An arginine on a helix of the target, a NIPSNAP family containing protein from Labrys, lay at the center of the site, where it formed hydrogen bonds with the CDR-L3 backbone of the starting antibody Fv. Small helical residues, a tyrosine and several acidic side chains surrounded it. All structures and binding outcomes described here came from computation, and none was measured.

Target sequence: MIYQLRIYEIFEHNKAAFHARFRDHAVRIMKTYGFDFVSLWETATPERTEFVYLLRWPDAETMKAAWDRFMADEEWQRIKNETVARDGKMVGAIEDRTMQAVDYAPVI

Starting design: VH: QVQLVESGGNVVQPGRSLRLSCTASGFTFSDYSMHWVRQAPDKGLEWVAIIWYDSSVKFYADSVKGRFTISRDNSKDTLYLQMNSLRAEDTAVYYCAKDETEKPPGFGMDVWGQGTTVTVSS VL: DIQMTQSPSTLSASVGDRVTITCRASQSVKKFLAWYQQKPGKAPKLLIYKASTLQSGVPSRFSGSGSGTEFTLTISGLQPDDFATYYCQQSLLIFTFGQGTKVEIK

Modelled complex:
């Protein structure tokens, strides 16, 4: 079991559009490829607003296959193109960390 | 002409090992993921394993996981299946098959070999 | 695991008949569904991929439809060459074949 932490820079001027795209389209499409969402959050620092989500995977091969197939998904490609054209760039920097639970961690 | 040719099928005793090969021609082998599919006598098709075009991802059916290893050599246009700890229930015709989708795989197996027969009996 | 269930297991039909084979997935496979034809002693042949896209060289009397959990293969105007076993296969989460449908001459 491995975990994947995703941290997106998002922008105050269009974050409503970002959340609409993620809530209404990305989550659904990602789940069809086996993405298992542990939780999703928004947070802010003085420098930027962040969208954070935690995924759970049985192994690295499953994670890679799911990401490759999601990123090639024709519906997702169309939605990304349409929403960028309409609402502008919605995601800035992305941080990605693959993690293993330590043996004293609570089960999640 | 796109073609897949399997070899290496044999009669072996339980617990032994066998290596199957599949030689590809007529397409750019390194662009396509490859499968092994088997069919026991008078039974349906059972998917066995896939390897991504670049070997970065391998998946196995639960029935063979830990005993079989899929691999490929893109410089020789050849797919392999290493079968260890063979059991009677592994007796089947083994087909290699090409995924129809260029990177990543996803929609079906458009080219199949004619199969190679593996018989595991005491 | 995604289970694929075909019905009927066997059907008897005459040349010229319209036949329909169904395939049901235990959970949505979107359009990641293929149909294969297999004759005794031969390798399977891809007929349909993406649920409804006809493979090159396959006669137009074959058609596929459906998405999600319910799919059909239809043969309009059955020919002598069409007596075979048909398999569906999902490819969304690993790969799973249905148990097959044998189409026999009446």
């Amino acid at each position: 079991m491995i975990y994947q932490l995703r941290i997106y820079e998002i922008f105050e001027h269009n974050k409503a559009a970002f959340h609409a795209r993620f809530r209404d389209h990305a989550v659904r499409i990602m789940k069809t490829y086996g993405f298992d969402f542990v939780s999703l959050w928004e947070t802010a620092t003085p420098e930027r607003t962040e969208f954070v989500y935690l995924l759970r995977w049985p192994d690295a091969e499953t994670m890679k296959a799911a990401w490759d197939r999601f990123m090639a998904d024709e519906e997702w490609q169309r939605i990304k193109n349409e929403t960028v054209a309409r609402d502008g760039k919605m995601v800035g920097a992305i941080e990605d960390r693959t993690m293993q639970a330590v043996d004293y961690a609570p089960v999640i | 002409q796109v073609q897949l040719v399997e070899s290496g099928g044999n009669v072996v005793q339980p617990g032994r090992s066998l290596r199957l090969s599949c030689t590809a021609s007529g397409f750019t082998f390194s662009d396509y993921s490859m499968h092994w599919v088997r069919q026991a006598p008078d039974k349906g098709l059972e998917w066995v394993a896939i390897i991504w075009y670049d070997s970065s991802v391998k998946f196995y059916a639960d029935s063979v996981k830990g005993r079989f290893t899929i691999s490929r050599d893109n410089s020789k246009d050849t797919l392999y299946l290493q079968m260890n700890s063979l059991r009677a229930e592994d007796t089947a015709v083994y087909y290699c098959a090409k995924d129809e989708t260029e990177k990543p795989p996803g929609f079906g197996m458009d080219v199949w070999g004619q199969g190679t027969t593996v018989t595991v009996s005491s | 695991d995604i289970q694929m269930t075909q019905s009927p297991s066997t059907l008897s039909a005459s040349v010229g008949d319209r036949v329909t084979i169904t395939c049901r997935a235990s959970q949505s496979v979107k359009k990641f569904l293929a149909w294969y034809q297999q004759k005794p002693g031969k390798a399977p042949k891809l007929l349909i991929y993406k649920a409804s896209t006809l493979q090159s060289g396959v006669p137009s009397r074959f058609s596929g439809s459906g998405s999600g959990t319910e799919f059909t293969l239809t043969i309009s105007g059955l020919q002598p060459d069409d007596f075979a076993t048909y398999y569906c296969q999902q490819s969304l989460l690993i790969f799973t074949f249905g148990q097959g449908t044998k189409v026999e001459i009446k």

Binder residues carry the prefix H: (heavy chain) or L: (light chain), and target residues carry none. Numbering is sequential along each chain and follows no antibody scheme.

Round 1 combined H:Phe59 to Ser with L:Leu92 to Ile. The CDR-H2 phenylalanine had rested on Thr62 and Ala65, and the CDR-L3 leucine on Thr32 and Tyr33, with a backbone hydrogen bond to Arg69. The variant ranked higher and became the working design. L:Ile92 kept the leucine's contacts, while H:Ser59 made no lasting ones. Elsewhere, H:Trp52 gained Asp68 and L:Leu93 gained Ala65 and Ala66, suggesting a closer fit along that helix, though neither edit could be credited alone.

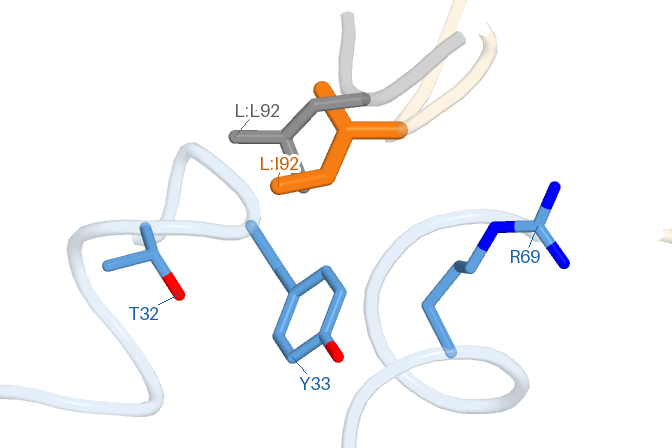
L:Leu92 to Ile, with the old side chain gray, the new one orange, and target residues Thr32, Tyr33 and Arg69 blue. Only one of the repeated predictions is pictured each time, with dashes for its possible hydrogen bonds; some don't hold up in repeat predictions, and the text doesn't count them.

Round 2 paired L:Lys30 to Thr with L:Ser91 to Gly. The CDR-L1 lysine had touched Tyr33 and formed salt bridges with Asp73 and Glu75, and the serine's backbone had bonded to Arg69. The pair was computed to be strongly unfavorable and was dropped. No reliable pose emerged. Short, neutral threonine cannot form salt bridges, a plausible cause, but the effects of the two edits were not separated.

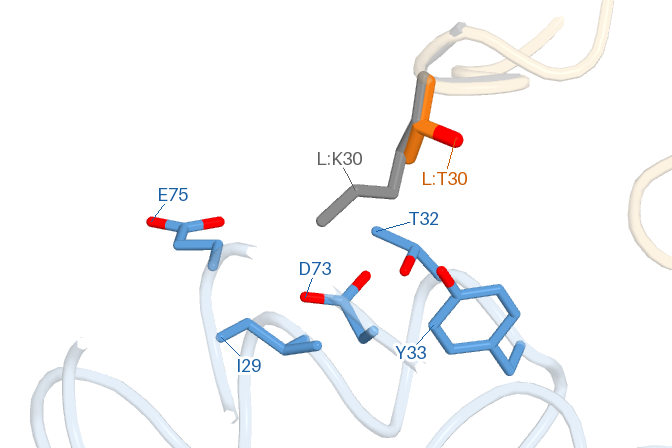
L:Lys30 to Thr, overlaid on the earlier pose near Tyr33, Asp73 and Glu75.

Round 3 tested the reversion H:Ser59 to Phe with H:Pro104 to Leu in CDR-H3. The serine had lacked a steady partner, and the proline had only grazed Asp68. Predicted affinity increased, and both edits were carried forward. H:Phe59 covered Glu61, Thr62 and Ala65, and H:Leu104 lay against Asp68. Both larger side chains probably buried more of the helix surface, although their separate contributions were unknown.

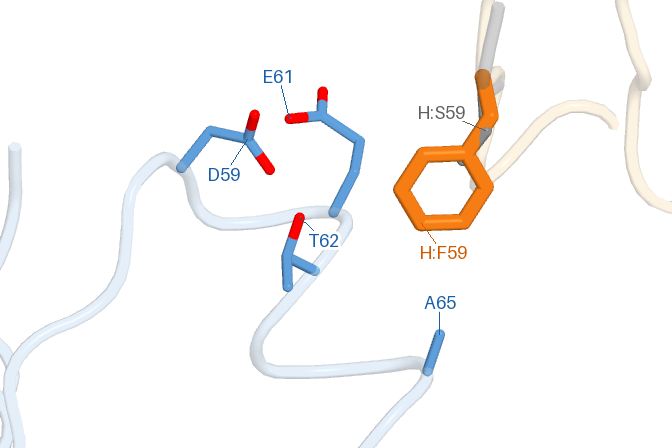
H:Ser59 to Phe, beside Asp59, Glu61, Thr62 and Ala65 of the target.

Round 4 introduced H:Trp52 to Glu and L:Leu93 to Trp. The CDR-H2 tryptophan had contacted Lys64, Ala65 and Asp68, and the leucine Tyr33, Ala65 and Ala66. The variant ranked far lower than the working design. It could not be placed confidently on the target. Glutamate may have traded a broad packing surface for repulsion from Asp68, and tryptophan may have been too large for the leucine's place.

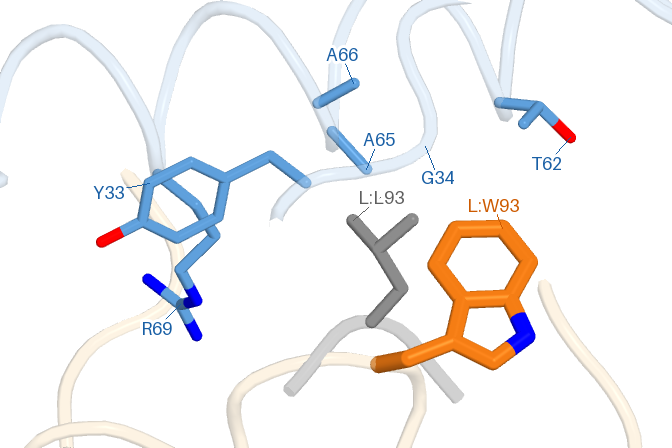
L:Leu93 to Trp, among Tyr33, Ala65, Ala66 and Arg69.

Round 5 made one edit, L:Lys50 to Val, at a CDR-L2 residue that had formed a salt bridge with Glu74. Predicted affinity decreased sharply, so the lysine stayed. Valine found no stable contact, and a backbone hydrogen bond from H:Gly106 to Arg69 also disappeared. The charge pair with Glu74 therefore seemed to be an important part of the interface.

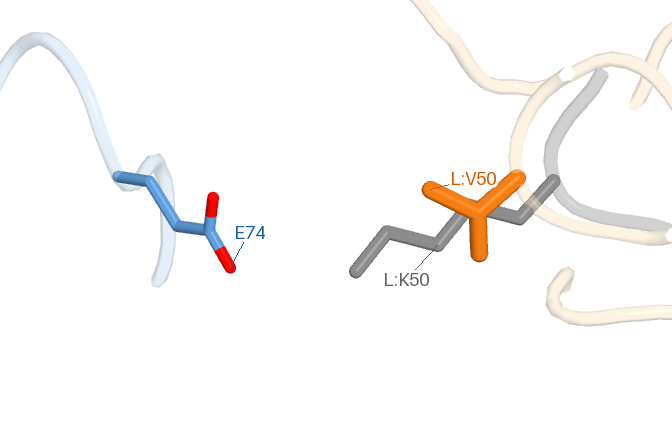
L:Lys50 to Val, opposite Glu74.

Round 6 joined L:Ser91 to Val and L:Leu93 to Val. The serine had bonded to Arg69 through its backbone, and the leucine had sat against Tyr33, Ala65 and Ala66. This design greatly underperformed in silico and was set aside. L:Val91 retained the backbone bond, but L:Val93 merely brushed Tyr33. H:Trp52 also lost Lys64, and L:Lys30 lost Tyr33. Valine was probably too short to reach the alanines, though added bulk at L:91 may have contributed.

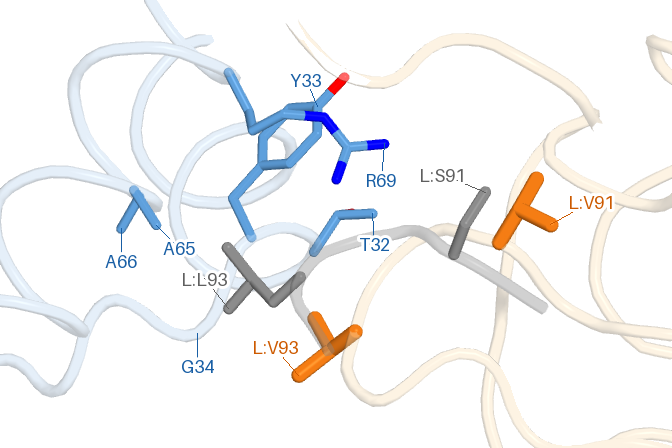
L:Leu93 to Val and L:Ser91 to Val, with Tyr33, Ala65, Ala66 and Arg69.

Round 7 combined L:Lys50 to Leu with the reversion L:Ile92 to Leu. The lysine had paired with Glu74, while the isoleucine had touched Thr32 and Tyr33 and bonded to Arg69. The result was far inferior by the score and was not kept. Its pose was uncertain. Since leucine at L:92 had made the same contacts in the starting design, the missing charge was the likelier cause.

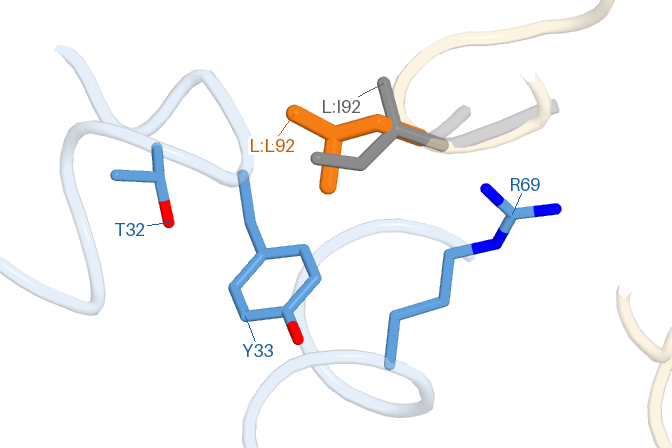
L:Ile92 to Leu, next to Thr32, Tyr33 and Arg69.

Round 8 examined L:Lys30 to Ile alone. The lysine had lain along Thr32 and Tyr33 and formed salt bridges with Asp73 and Glu75. The edit was computed to be highly unfavorable and was discarded. No dependable complex was predicted. Isoleucine offers hydrocarbon for packing but has neither the reach nor the charge of lysine, which this acidic patch apparently required.

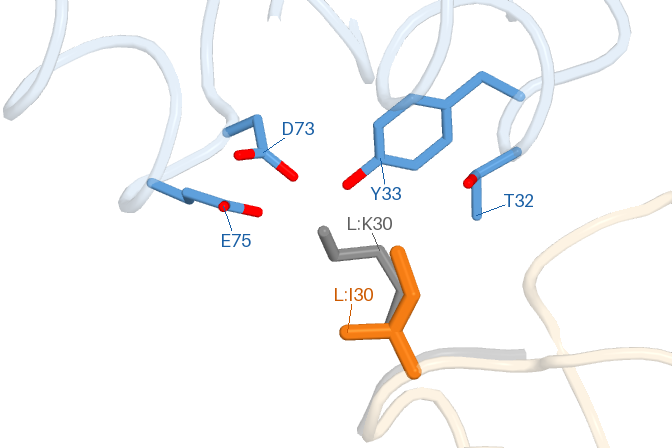
L:Lys30 to Ile, superimposed on the earlier pose with Thr32, Tyr33, Asp73 and Glu75.

Round 9 altered CDR-H2 with H:Val57 to Thr and H:Phe59 to Val. The valine had contacted Glu61 and Lys64, and the phenylalanine Glu61, Thr62 and Ala65. The variant ranked much lower, leaving the working design unchanged. H:Thr57 hydrogen-bonded to Lys64, but H:Val59 had no steady partner. H:Trp52 gained a hydrogen bond to Asp68, H:Lys65 a salt bridge with Asp59, and L:Leu93 contact with Gly34. These gains apparently did not offset losing the aromatic ring, the L:Lys50 salt bridge, and the packing of H:Trp52 against Lys64 and L:Lys30 against Tyr33.

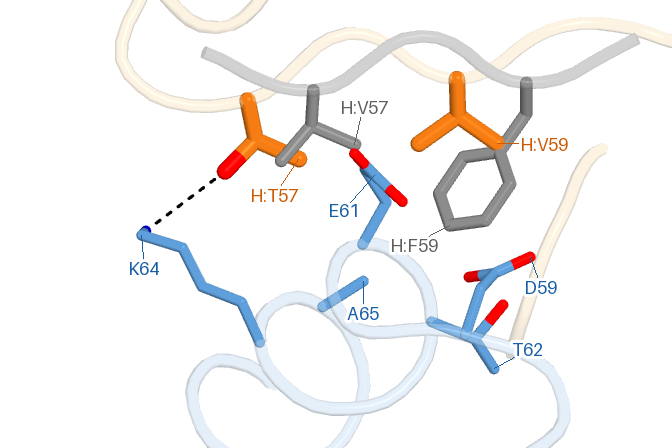
H:Val57 to Thr and H:Phe59 to Val, facing Glu61, Thr62, Lys64 and Ala65.

Round 10 paired H:Val57 to Leu with L:Ile92 to Thr. The valine had met Glu61 and Lys64, and the isoleucine Thr32, Tyr33 and, through its backbone, Arg69. Predicted affinity decreased greatly, and neither edit was retained. H:Leu57 added Ala65, whereas L:Thr92 kept Thr32 and Arg69 but lost Tyr33. L:Lys30 also parted from Tyr33, H:Trp52 from Lys64, and L:Phe32 from Arg69. Poorer nonpolar cover of the tyrosine was one possible cause, and a shift forced by the larger leucine was another.

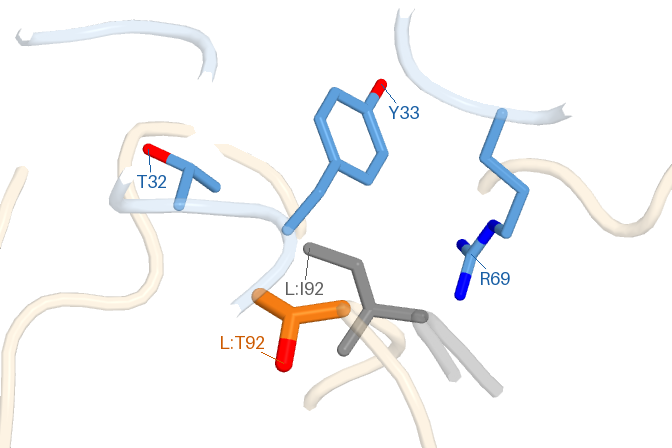
L:Ile92 to Thr, alongside Thr32, Tyr33 and Arg69.

Round 11 tested H:Val57 to Tyr, again replacing the side chain that rested on Glu61 and Lys64. The variant underperformed in silico by a wide margin, and valine remained. With no trustworthy pose, contacts could not explain the result, though a large ring may not have fitted so close to the helix.

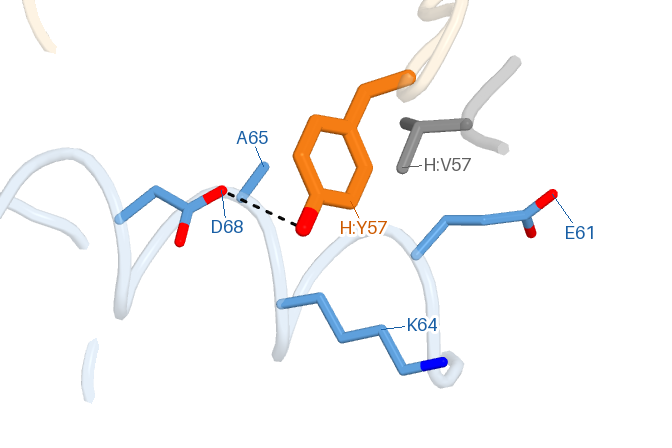
H:Val57 to Tyr, near Glu61, Lys64, Ala65 and Asp68.

Round 12 applied L:Lys50 to Pro to the partner of Glu74. It ranked far lower and was rejected. The binder's position was left unresolved. Proline removed the positive charge, as valine and leucine had, and its rigid ring may also have distorted CDR-L2.

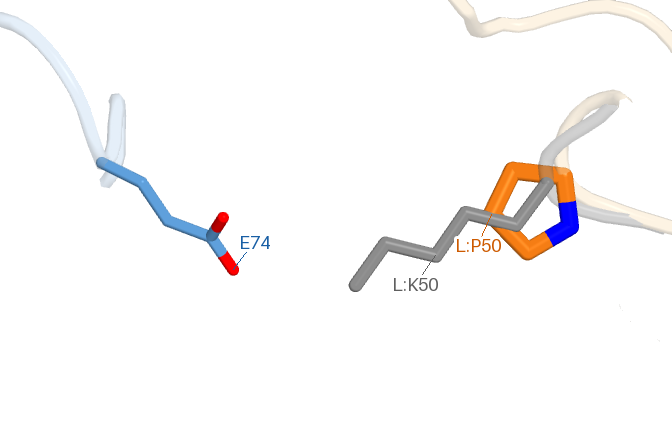
L:Lys50 to Pro, overlaid on the earlier pose beside Glu74.

Round 13 tried L:Ser91 to Gly by itself. The serine's contact had been its backbone hydrogen bond to Arg69. The variant was superior by the score and became the working design. Glycine preserved that bond, and H:Ser56 came against Lys64 as H:Trp52 left it. Arg69 lost its contacts with H:Gly106 and L:Phe32, so the contacts did not readily explain the gain. Removing the side chain may have eased the loop's fit. The result also pointed to L:Lys30 to Thr as the costly edit in round 2.

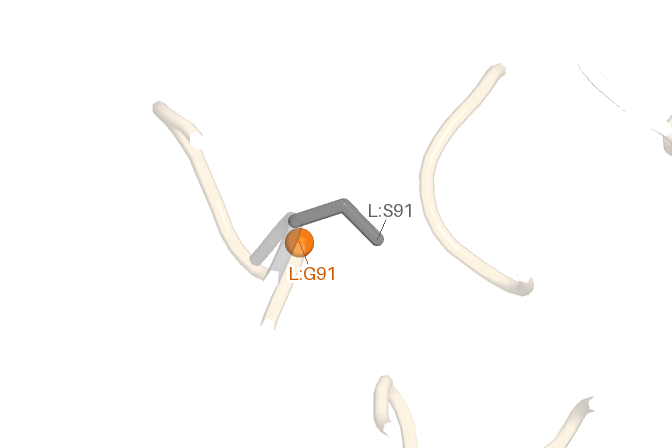
L:Ser91 to Gly, with no target residue near enough to be drawn.

Round 14 combined H:Val57 to Asn with L:Lys30 to Asn. The valine had touched Glu61 and Lys64. The lysine had contacted Thr32 and Tyr33 and paired with Asp73 and Glu75, while lying near the like charge of Arg28. The combination was computed to be very unfavorable and was dropped. No convincing pose was found. Any relief from repulsion by Arg28 was presumably outweighed by lost salt bridges, lost valine packing, or both.

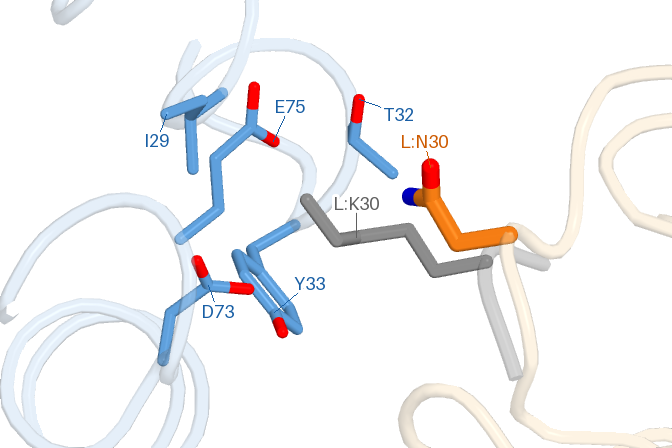
L:Lys30 to Asn, placed on the earlier pose with Thr32, Tyr33, Asp73 and Glu75.

Round 15 brought together L:Lys30 to Thr and L:Leu93 to Val. The lysine had spanned Thr32, Tyr33, Asp73 and Glu75. The leucine had covered Tyr33, Ala65 and Ala66, and in this working design its backbone also bonded to Arg69. Predicted affinity decreased steeply, and both edits were discarded. The complex could not be modelled with confidence. Each edit had appeared in an earlier unfavorable pair, consistent with a need for charge at L:30 and reach at L:93.

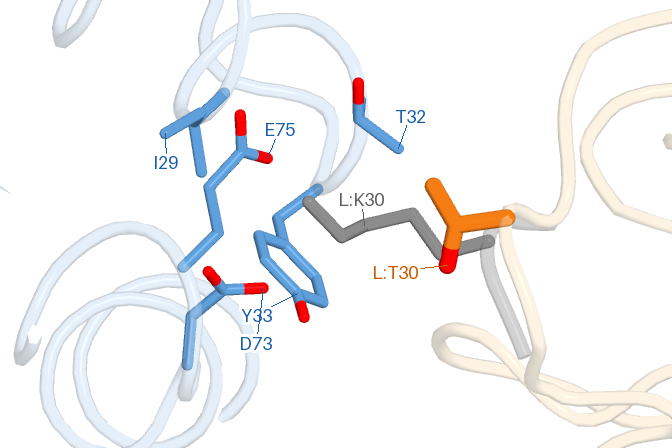
L:Lys30 to Thr, superimposed on the earlier pose among Ile29, Thr32, Tyr33, Asp73 and Glu75.

Round 16 introduced H:Pro105 to Ala and L:Gly91 to Glu. The CDR-H3 proline had made only glancing contact with Arg69, to which the glycine's backbone had bonded. The variant was greatly inferior by the score and was not adopted. It had no reliable pose. Although glutamate can pair with arginine, there may have been no room for it here, and replacing the proline may have loosened CDR-H3.

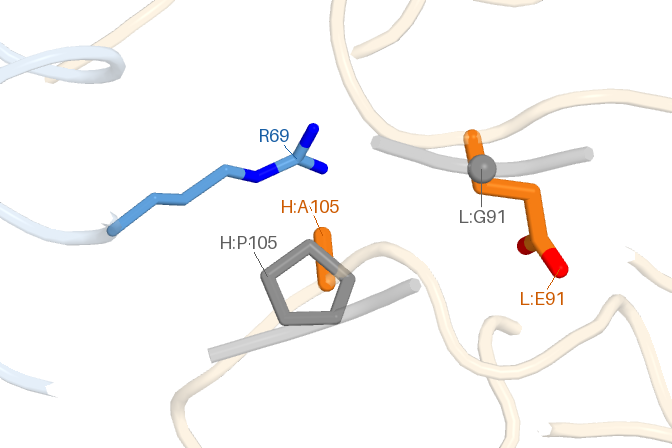
L:Gly91 to Glu and H:Pro105 to Ala, shown with Arg69.

Round 17 tested H:Pro105 to Asp with L:Leu93 to Asp. The proline had skimmed Arg69, and the leucine had bonded to it while resting on Tyr33, Ala65 and Ala66. The design ranked far lower and was set aside. Its placement was uncertain. Burying a carboxylate on the leucine's nonpolar patch was probably costly, although the proline edit could have shared the blame.

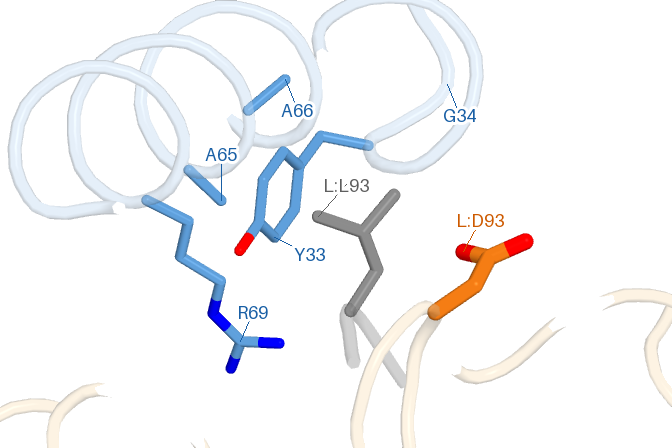
L:Leu93 to Asp, overlaid on the earlier pose near Tyr33, Ala65, Ala66 and Arg69.

Round 18 paired H:Phe59 to Leu with L:Lys50 to Leu. The ring had covered Glu61, Thr62 and Ala65, and the lysine had formed its salt bridge with Glu74. The variant heavily underperformed in silico and was not kept. H:Leu59 reached only Glu61, and L:Leu50 had no lasting contact. H:Lys58 gained a backbone hydrogen bond to Glu61 and L:Phe32 regained Arg69, but H:Val57 lost Glu61 and L:Lys30 lost Thr32. The missing salt bridge was again a likely cause, perhaps compounded by reduced packing at H:59.

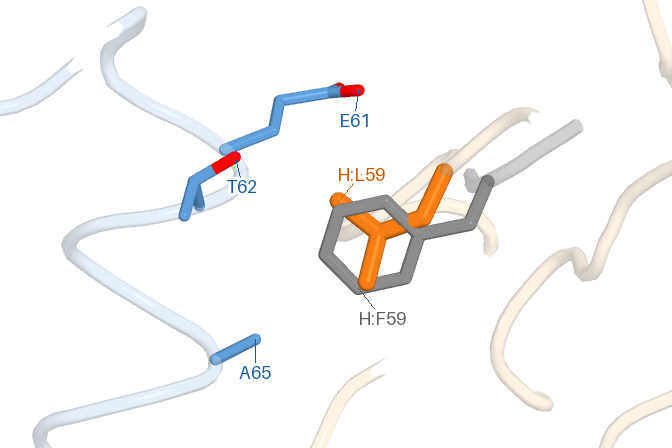
H:Phe59 to Leu, beside Glu61, Thr62 and Ala65.

The best design overall was that of round 13, which ranked far higher than the start and had a confidently predicted interface. It carried L:Leu92 to Ile, H:Pro104 to Leu and L:Ser91 to Gly, with H:Phe59 restored.

Final design: VH: QVQLVESGGNVVQPGRSLRLSCTASGFTFSDYSMHWVRQAPDKGLEWVAIIWYDSSVKFYADSVKGRFTISRDNSKDTLYLQMNSLRAEDTAVYYCAKDETEKLPGFGMDVWGQGTTVTVSS VL: DIQMTQSPSTLSASVGDRVTITCRASQSVKKFLAWYQQKPGKAPKLLIYKASTLQSGVPSRFSGSGSGTEFTLTISGLQPDDFATYYCQQGILIFTFGQGTKVEIK

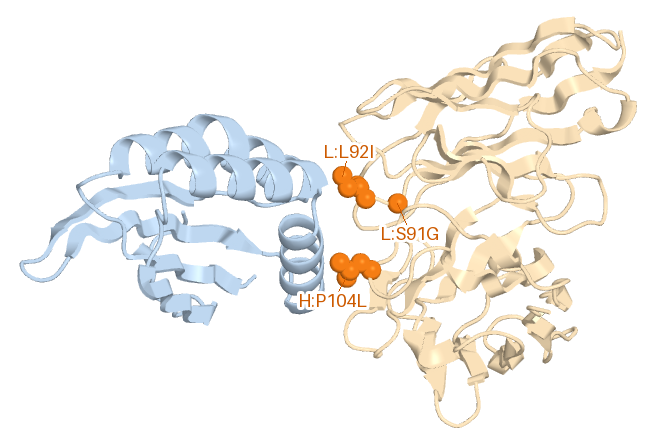
The whole final complex, with the target pale blue, the binder pale orange, and side chains that differ from the start as orange spheres.

For this target, the predictions favored long, positively charged side chains facing the acidic residues: L:Lys30 for Asp73 and Glu75, and L:Lys50 for Glu74. Every variant that replaced either lysine ranked far lower, including single edits at each position. Arg69 was best met by the CDR-L3 backbone, with glycine preferred at L:91.

The predictions also favored nonpolar side chains of matching size, with L:Phe32, L:Ile92 and L:Leu93 around Tyr33, and H:Trp52, a compact H:Val57, H:Phe59 and H:Leu104 along the helix from Glu61 to Asp68. H:Phe59 appeared useful but not essential, since a design with serine there had also ranked higher than its predecessor. Beyond loss of the lysines, the clearest change to avoid was tyrosine at H:57. On the weaker evidence of paired edits, the predictions also disfavored acidic residues near Asp68 or Arg69, a polar side chain at L:92, and a smaller or much larger one at L:93.